Side-chain swaps in a minibinder against RNA polymerase subunit H

The target is DNA-directed RNA polymerase subunit H.

Target sequence: MRWKWLPYHEKLSMAQAKRELKALNIDIEELPLIKISDAVLIDMEERGVRIKVGDIIKISRNSKVAGEGYEYYRRVVL

Starting minibinder: SRAIALRVLAALDRGDDEAAYYELSRLIERVEDPFAKSDLNTYLALIPYGPNSRGRKATSNPERRKQAIAEHKEVIRLYMEENQ

Predicted complex (target, then binder):
Amino acid sequence: MRWKWLPYHEKLSMAQAKRELKALNIDIEELPLIKISDAVLIDMEERGVRIKVGDIIKISRNSKVAGEGYEYYRRVVL
Amino acid sequence: SRAIALRVLAALDRGDDEAAYYELSRLIERVEDPFAKSDLNTYLALIPYGPNSRGRKATSNPERRKQAIAEHKEVIRLYMEENQ
Repeated sequence: MRWKWLPYHEKLSMAQAKRELKALNIDIEELPLIKISDAVLIDMEERGVRIKVGDIIKISRNSKVAGEGYEYYRRVVL
Repeated sequence: SRAIALRVLAALDRGDDEAAYYELSRLIERVEDPFAKSDLNTYLALIPYGPNSRGRKATSNPERRKQAIAEHKEVIRLYMEENQ
């Protein structure tokens, strides 16, 4: 059961997240949210990446699927 | 769900955030693949309509909004191609 166009998701360290969001002039507290129960986050935990509330997820598409796209950032919540 | 997807594309083309949010929400309800559902929810979160103020702030830059709209459309087209 795989959506083959799924964008790349990675957890950023808080330090990396603050650097990247500052460069984009984006307030970390006003990021769009993602529920910790999201299927991609559950899959990431099954692969050994610990996810907790407050983590910042960077979402990007590779150029082979949708061309070069924006990076999107979402903050993990319940 | 092809008819709903086409309505989402049309709403995005005319800049109708209310219609886009409504129709995309309906599309997502019909999607069975949880990863496809997750992907579409990424774009739902970016539509600046109603209580979705975080989407408004995330896409307040016109260039970022234009790109977000283009990516919404591409994901929806891919969904129609793979699931219709």

Every structure and every effect on binding described here comes from computation, with nothing measured in an experiment.

What do Asp33→Phe and Arg54→Tyr do to the starting binder, the first incumbent? Its loop residue Asp33 hydrogen-bonds to the backbone of target Trp3. Arg54, in helix 4, lies along target residues 30 to 33 and hydrogen-bonds to the backbone of Glu29 and Leu31.

Prediction: Computed binding goes down. Phe33 rests against the target's first three residues, while Tyr54 meets target Ile26, Leu31 and Pro32 and bonds to the Tyr73 backbone. These contacts may not repay the lost hydrogen bonds, though either swap could be responsible.

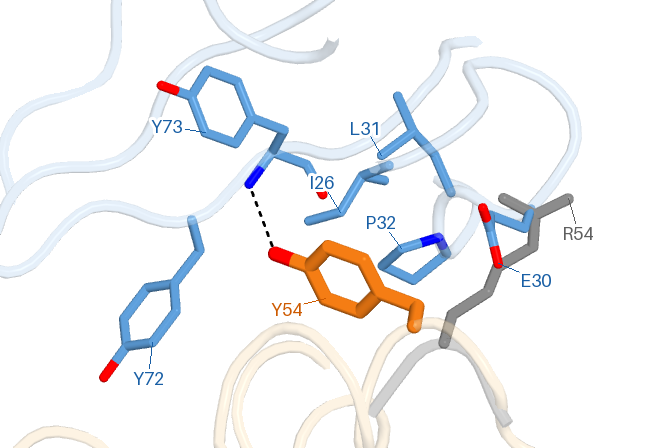
Arg54→Tyr near target Ile26, Leu31, Pro32 and Tyr73, with the old binder overlaid on the new pose (old side chain gray, new orange, target blue). These views use one predicted model apiece and draw its polar contacts as dashes; the description keeps to bonds found in a majority of the models.

How does Phe35→Trp fare? In binder helix 3, Phe35 sits against target Leu6, Ala39, Val40 and Asp43.

Prediction: The swap lowers computed binding. Trp35 reaches target Met1, Arg2 and Trp3 but leaves Ala39. The binder shifts, and its Tyr43 loses hold of target Arg61 and Tyr72, suggesting that the larger ring fits only at its neighbours' expense.

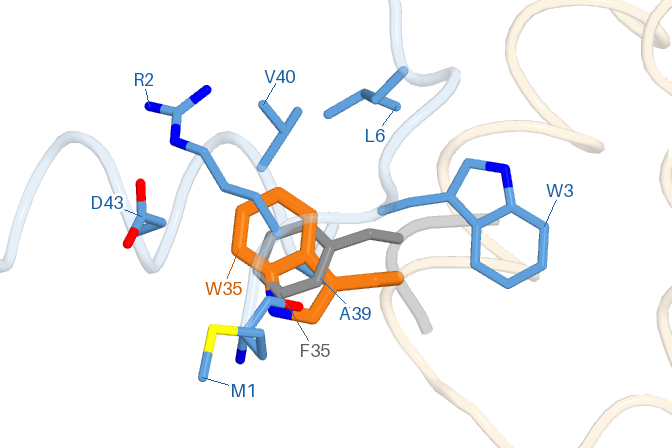
Phe35→Trp among target Met1, Trp3, Leu6, Ala39, Val40 and Asp43.

What follows from Ala58→Tyr in helix 4, where the binder's alanine touches target Pro32?

Prediction: Computed binding is essentially unchanged, and the incumbent stays. Tyr58 covers target Ile26, Leu31 and Pro32, but binder Arg54 lets go of Leu31 and Pro32. The gain and loss may cancel.

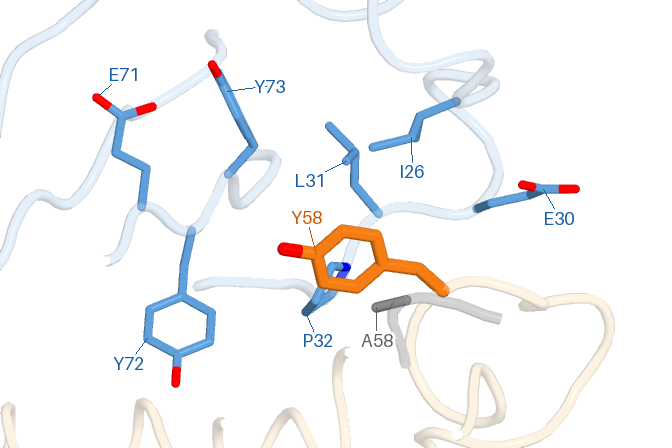
Ala58→Tyr beside target Ile26, Leu31 and Pro32.

What happens with Arg64→Leu and Leu78→His, both in helix 5? Binder Arg64 lies against target Tyr70 and makes hydrogen bonds with it and the Glu71 backbone; Leu78 touches target Trp3 and Trp5.

Prediction: Down goes computed binding, and the binder moves. Leu64 keeps only its packing against Tyr70, and His78 touches only Trp5. Lost hydrogen bonds, poorer cover of the tryptophans, or both could account for this.

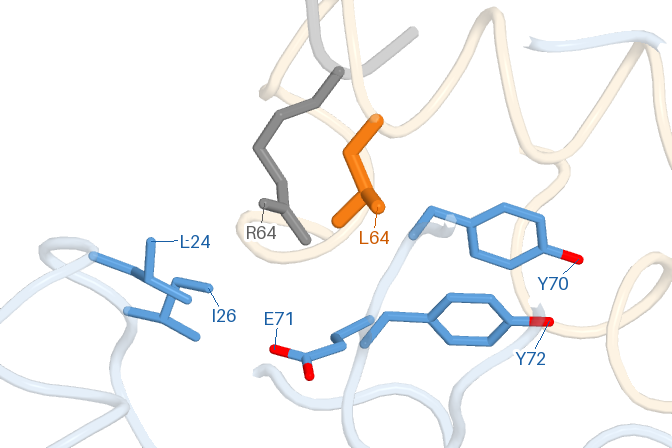
Arg64→Leu near target Tyr70, Glu71 and Tyr72.

What about Leu46→Pro with Leu78→Asp? Binder Leu46, in helix 3, leans on target Tyr72, and Leu78 on the target's Trp3 and Trp5.

Prediction: Computed binding goes down steeply, and no reliable pose emerges. Proline tends to disrupt helices, and aspartate is a poor partner for nonpolar ring faces, so either swap is a plausible cause.

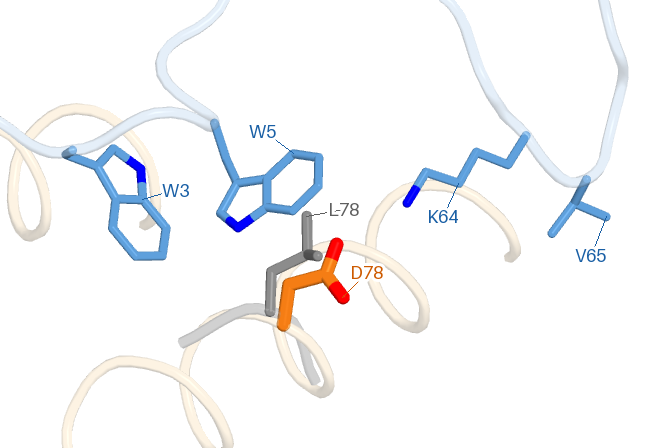
Leu78→Asp with target Trp3, Trp5, Lys64 and Val65.

How does the binder respond to Phe35→Lys, at the ring that contacts target Leu6, Ala39, Val40 and Asp43?

Prediction: Computed binding falls. Lys35 only grazes target Arg2 and Ala39. The binder repositions, losing its salt bridge from Asp39 to target Arg61 and its hydrogen bond from Thr42 to target Arg74. Taken with the tryptophan result, this suggests a site suited to a nonpolar group of phenylalanine's size.

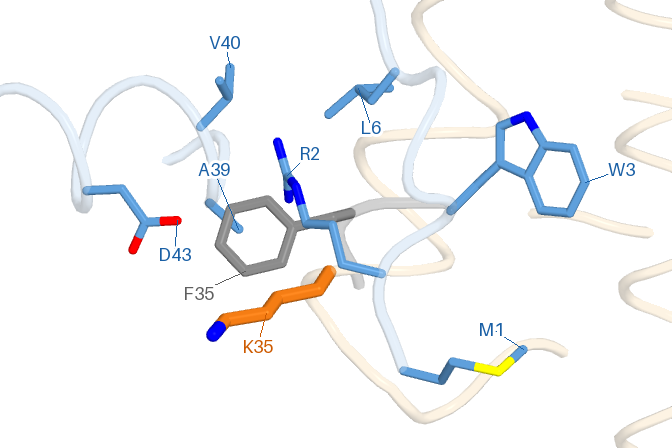
Phe35→Lys near target Arg2, Leu6, Ala39, Val40 and Asp43.

What comes of combining Phe35→Ile, Thr42→Val and Arg54→Ser? Binder Phe35 fills the site by target Leu6 and Val40, Thr42 hydrogen-bonds to target Arg74, and Arg54 grips the target stretch from Glu29 to Leu33.

Prediction: There is a large drop in computed binding, with no trustworthy placement of the binder. The swaps remove a ring, a hydroxyl and a long side chain at once, probably weakening several anchors, but their shares cannot be separated.

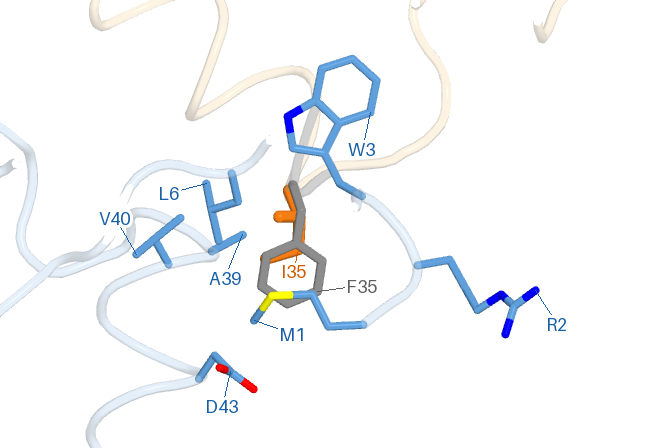
Phe35→Ile with target Leu6, Ala39, Val40 and Asp43.

Where do Gly55→Ala, Ala58→Tyr and Glu71→Gly lead? In binder helix 4, Gly55 has no lasting contact and Ala58 touches target Pro32. Glu71, in helix 5, lies against target Arg61 and hydrogen-bonds to target Tyr72.

Prediction: Computed binding goes up, and this design becomes the incumbent. Ala55 meets Pro32, while Tyr58 covers target Ile26, Leu31 and Pro32 and now bonds to the Tyr73 backbone. Gly71 merely brushes target Tyr70, but binder Tyr43 and Ala68 gain hydrogen bonds to Tyr70 and Tyr72, respectively. Since Tyr58 alone made no difference, one or both companion swaps seem to matter, perhaps by letting the helices settle differently.

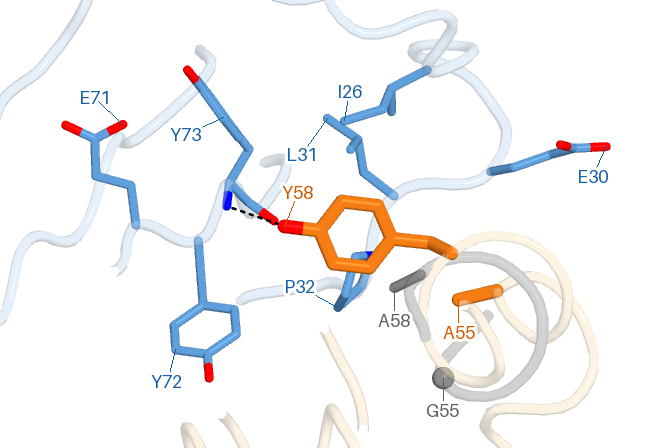
Ala58→Tyr and Gly55→Ala near target Ile26, Leu31, Pro32 and Tyr73.

What does Tyr58→Met do to this incumbent, whose tyrosine spans target Ile26, Leu31 and Pro32 and bonds to the Tyr73 backbone?

Prediction: It sends computed binding down. Met58 retains Ile26 and Pro32 but loses Leu31 and the hydrogen bond. In this setting, the tyrosine's broad ring and hydroxyl appear to offer more than a flexible nonpolar chain.

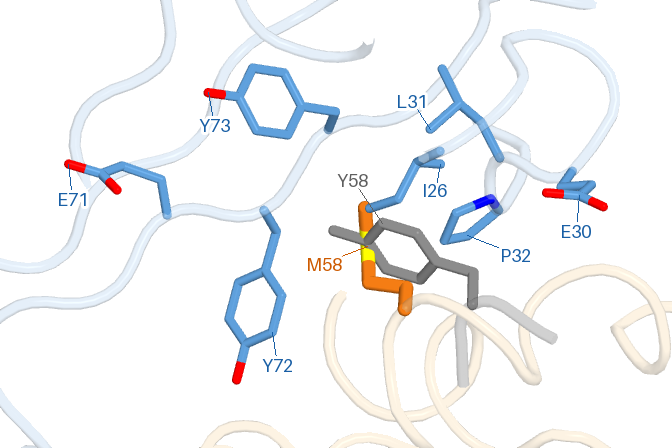
Tyr58→Met beside target Ile26, Leu31, Pro32 and Tyr73.

How does Asp33→Leu turn out? In the incumbent, this loop aspartate makes only faint contact with target Trp3.

Prediction: Computed binding declines. Leu33 touches target Met1, while farther away the binder loses hydrogen bonds from Tyr43 and Ala68 and the contact made by Ala55. The loop may prefer a polar residue, though the local contacts do not explain these distant losses.

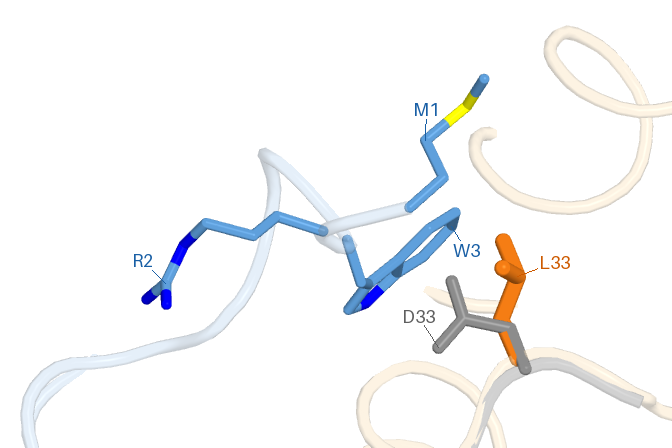
Asp33→Leu near target Met1, Arg2 and Trp3.

What is the effect of Asp33→Glu with Ala36→Leu? Binder Asp33 skims target Trp3, and Ala36, in helix 3, rests against it.

Prediction: Computed binding rises, and both swaps join the incumbent. Glu33 lies against target Arg2 and Trp3 and hydrogen-bonds to the Trp3 backbone. Leu36 contacts Trp3, and binder Leu78 regains its contact there. Longer side chains probably enclose this tryptophan better, but the design does not separate their contributions.

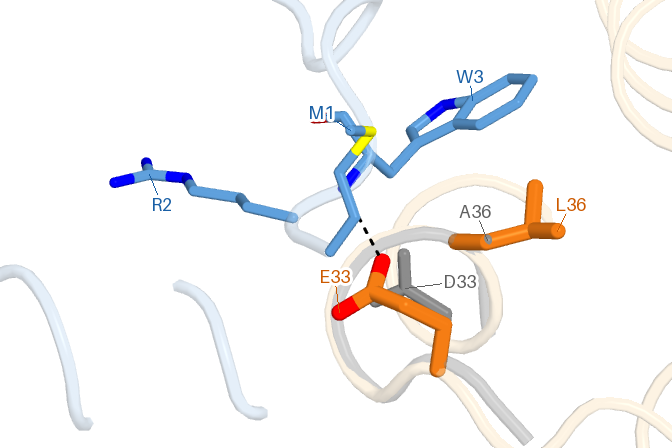
Asp33→Glu and Ala36→Leu with target Met1, Arg2 and Trp3.

What results from Ser38→Lys, Arg64→Ile and Val75→Trp together? Binder Ser38, in helix 3, hydrogen-bonds to target Asp38. In helix 5, Arg64 lightly touches target Ile26 and Tyr72, and Val75 lightly touches target Trp3 and Arg61.

Prediction: Computed binding plunges, leaving no dependable pose to inspect. Lysine might complement Asp38 in charge, but it or the tryptophan may be too big for the space. The cause cannot be assigned to one swap.

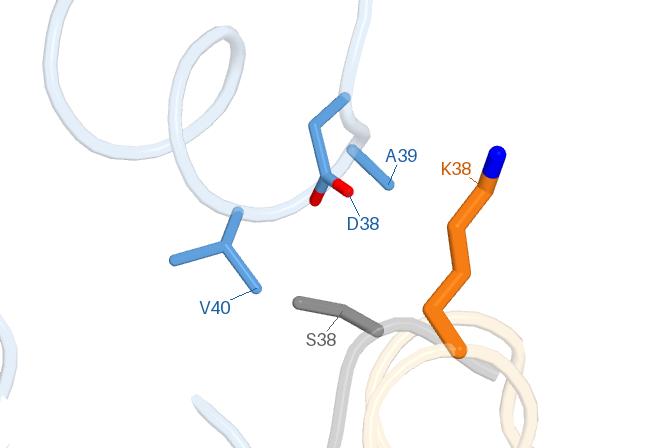
Ser38→Lys near target Asp38, Ala39 and Val40.

What happens with Leu36→Asn, where the binder's leucine lies against target Trp3?

Prediction: Computed binding goes down. Asn36 touches target Arg2 and Trp3 and adds hydrogen bonds to the Met1 and Trp3 backbone. However, binder Glu33 loses its own bond to Trp3, and Leu78 leaves that ring. Nonpolar cover seems more useful here than an amide that competes for the backbone.

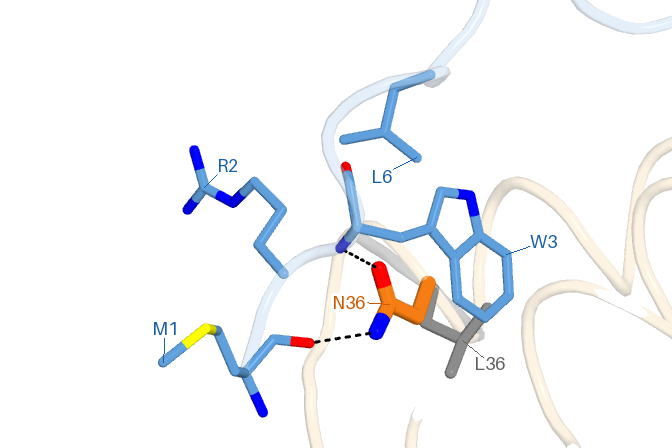
Leu36→Asn among target Met1, Arg2, Trp3 and Leu6.

How do Glu33→Ala and Ser38→Ala play out? Binder Glu33 contacts target Arg2 and Trp3, including a bond to the Trp3 backbone, and Ser38 hydrogen-bonds to target Asp38.

Prediction: The pair drives computed binding far down. Ala33 makes no consistent contact, and Ala38 only brushes target Asp38, Ala39 and Val40. Neither methyl group can replace a hydrogen bond, a likely reason for the drop, though which loss matters more is unresolved.

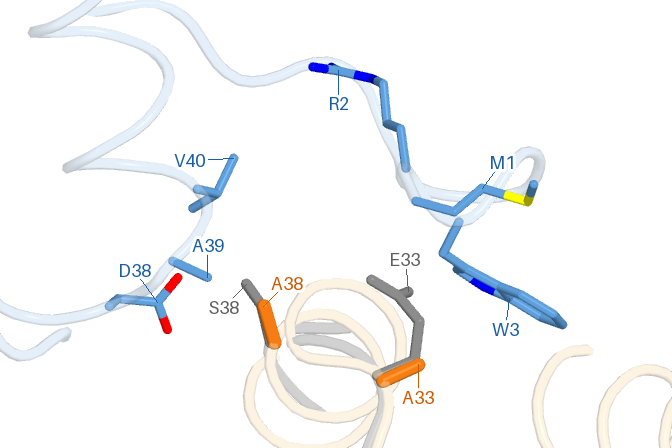
Ser38→Ala and Glu33→Ala with target Arg2, Trp3, Asp38, Ala39 and Val40.

What does Glu29→Asp do in binder helix 2, where the glutamate has no stable contact with the target?

Prediction: Computed binding goes up, making this the incumbent. Asp29 also stays clear of the target. Elsewhere, binder Thr42 gains packing against target Arg74, Tyr43 a hydrogen bond to target Tyr72, and Leu46 a contact with target Pro32. Any effect is presumably indirect, and the contacts do not show how it arises.

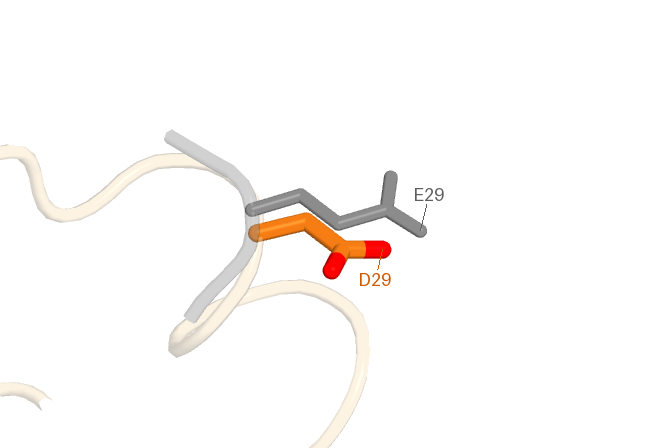
Glu29→Asp, with no target residue near enough to draw.

How does Gln67→Phe fare in helix 5? The binder's glutamine lies against target Tyr70 and hydrogen-bonds to the Glu71 backbone, while its own backbone bonds to target Tyr72.

Prediction: A steep fall in computed binding follows. Phe67 touches target Ala66 and Tyr70, but those hydrogen bonds disappear, as does the one from binder Tyr43 to Tyr72. The exposed edge of this target strand probably needs a polar partner.

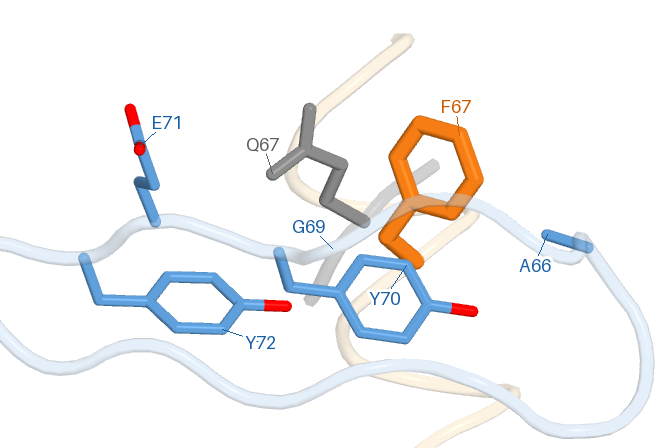
Gln67→Phe near target Ala66, Tyr70, Glu71 and Tyr72.

The best design overall carries Glu29→Asp, Asp33→Glu, Ala36→Leu, Gly55→Ala, Ala58→Tyr and Glu71→Gly. Its computed binding is far above that of the starting binder, and its interface is modelled with confidence.

Final minibinder: SRAIALRVLAALDRGDDEAAYYELSRLIDRVEEPFLKSDLNTYLALIPYGPNSRARKYTSNPERRKQAIAGHKEVIRLYMEENQ

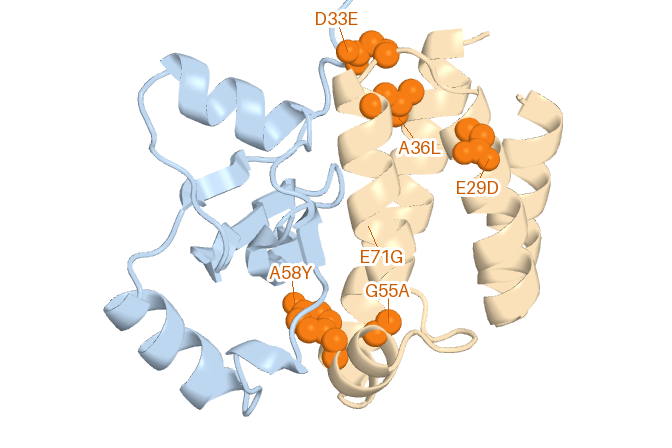
The final complex, with the target pale blue, the binder pale orange and side chains that differ from the start as orange spheres.

For this target, the predictions favor nonpolar cover for Trp3 and Trp5, supplied by binder Leu36 and Leu78, with Glu33 reaching the Trp3 backbone. They favor phenylalanine at binder position 35 for the site around target Leu6 and Val40. They also favor tyrosine at 58 over target Ile26, Leu31 and Pro32, when accompanied by Ala55 and Gly71. Aspartate at 29 is preferred to glutamate for reasons that remain unclear.

The favored design keeps polar partners along helix 3: Ser38 for target Asp38, Asp39 for Trp3 and Arg61, Thr42 for Arg74, and Tyr43 for Arg61 and Tyr72. Binder Arg54 holds the target backbone at Glu29, and Gln67 holds it at Glu71. Of these, only Gln67 is tested by a single swap.

The predictions argue against tryptophan or lysine at binder position 35, leucine at 33, asparagine at 36, methionine at 58 and phenylalanine at 67. Proline in helix 3, polar residues at 78, and bulk at 38 or 75 are also suspect, although they appear only in combinations. New local contacts often come with lower computed binding when established ones are lost elsewhere.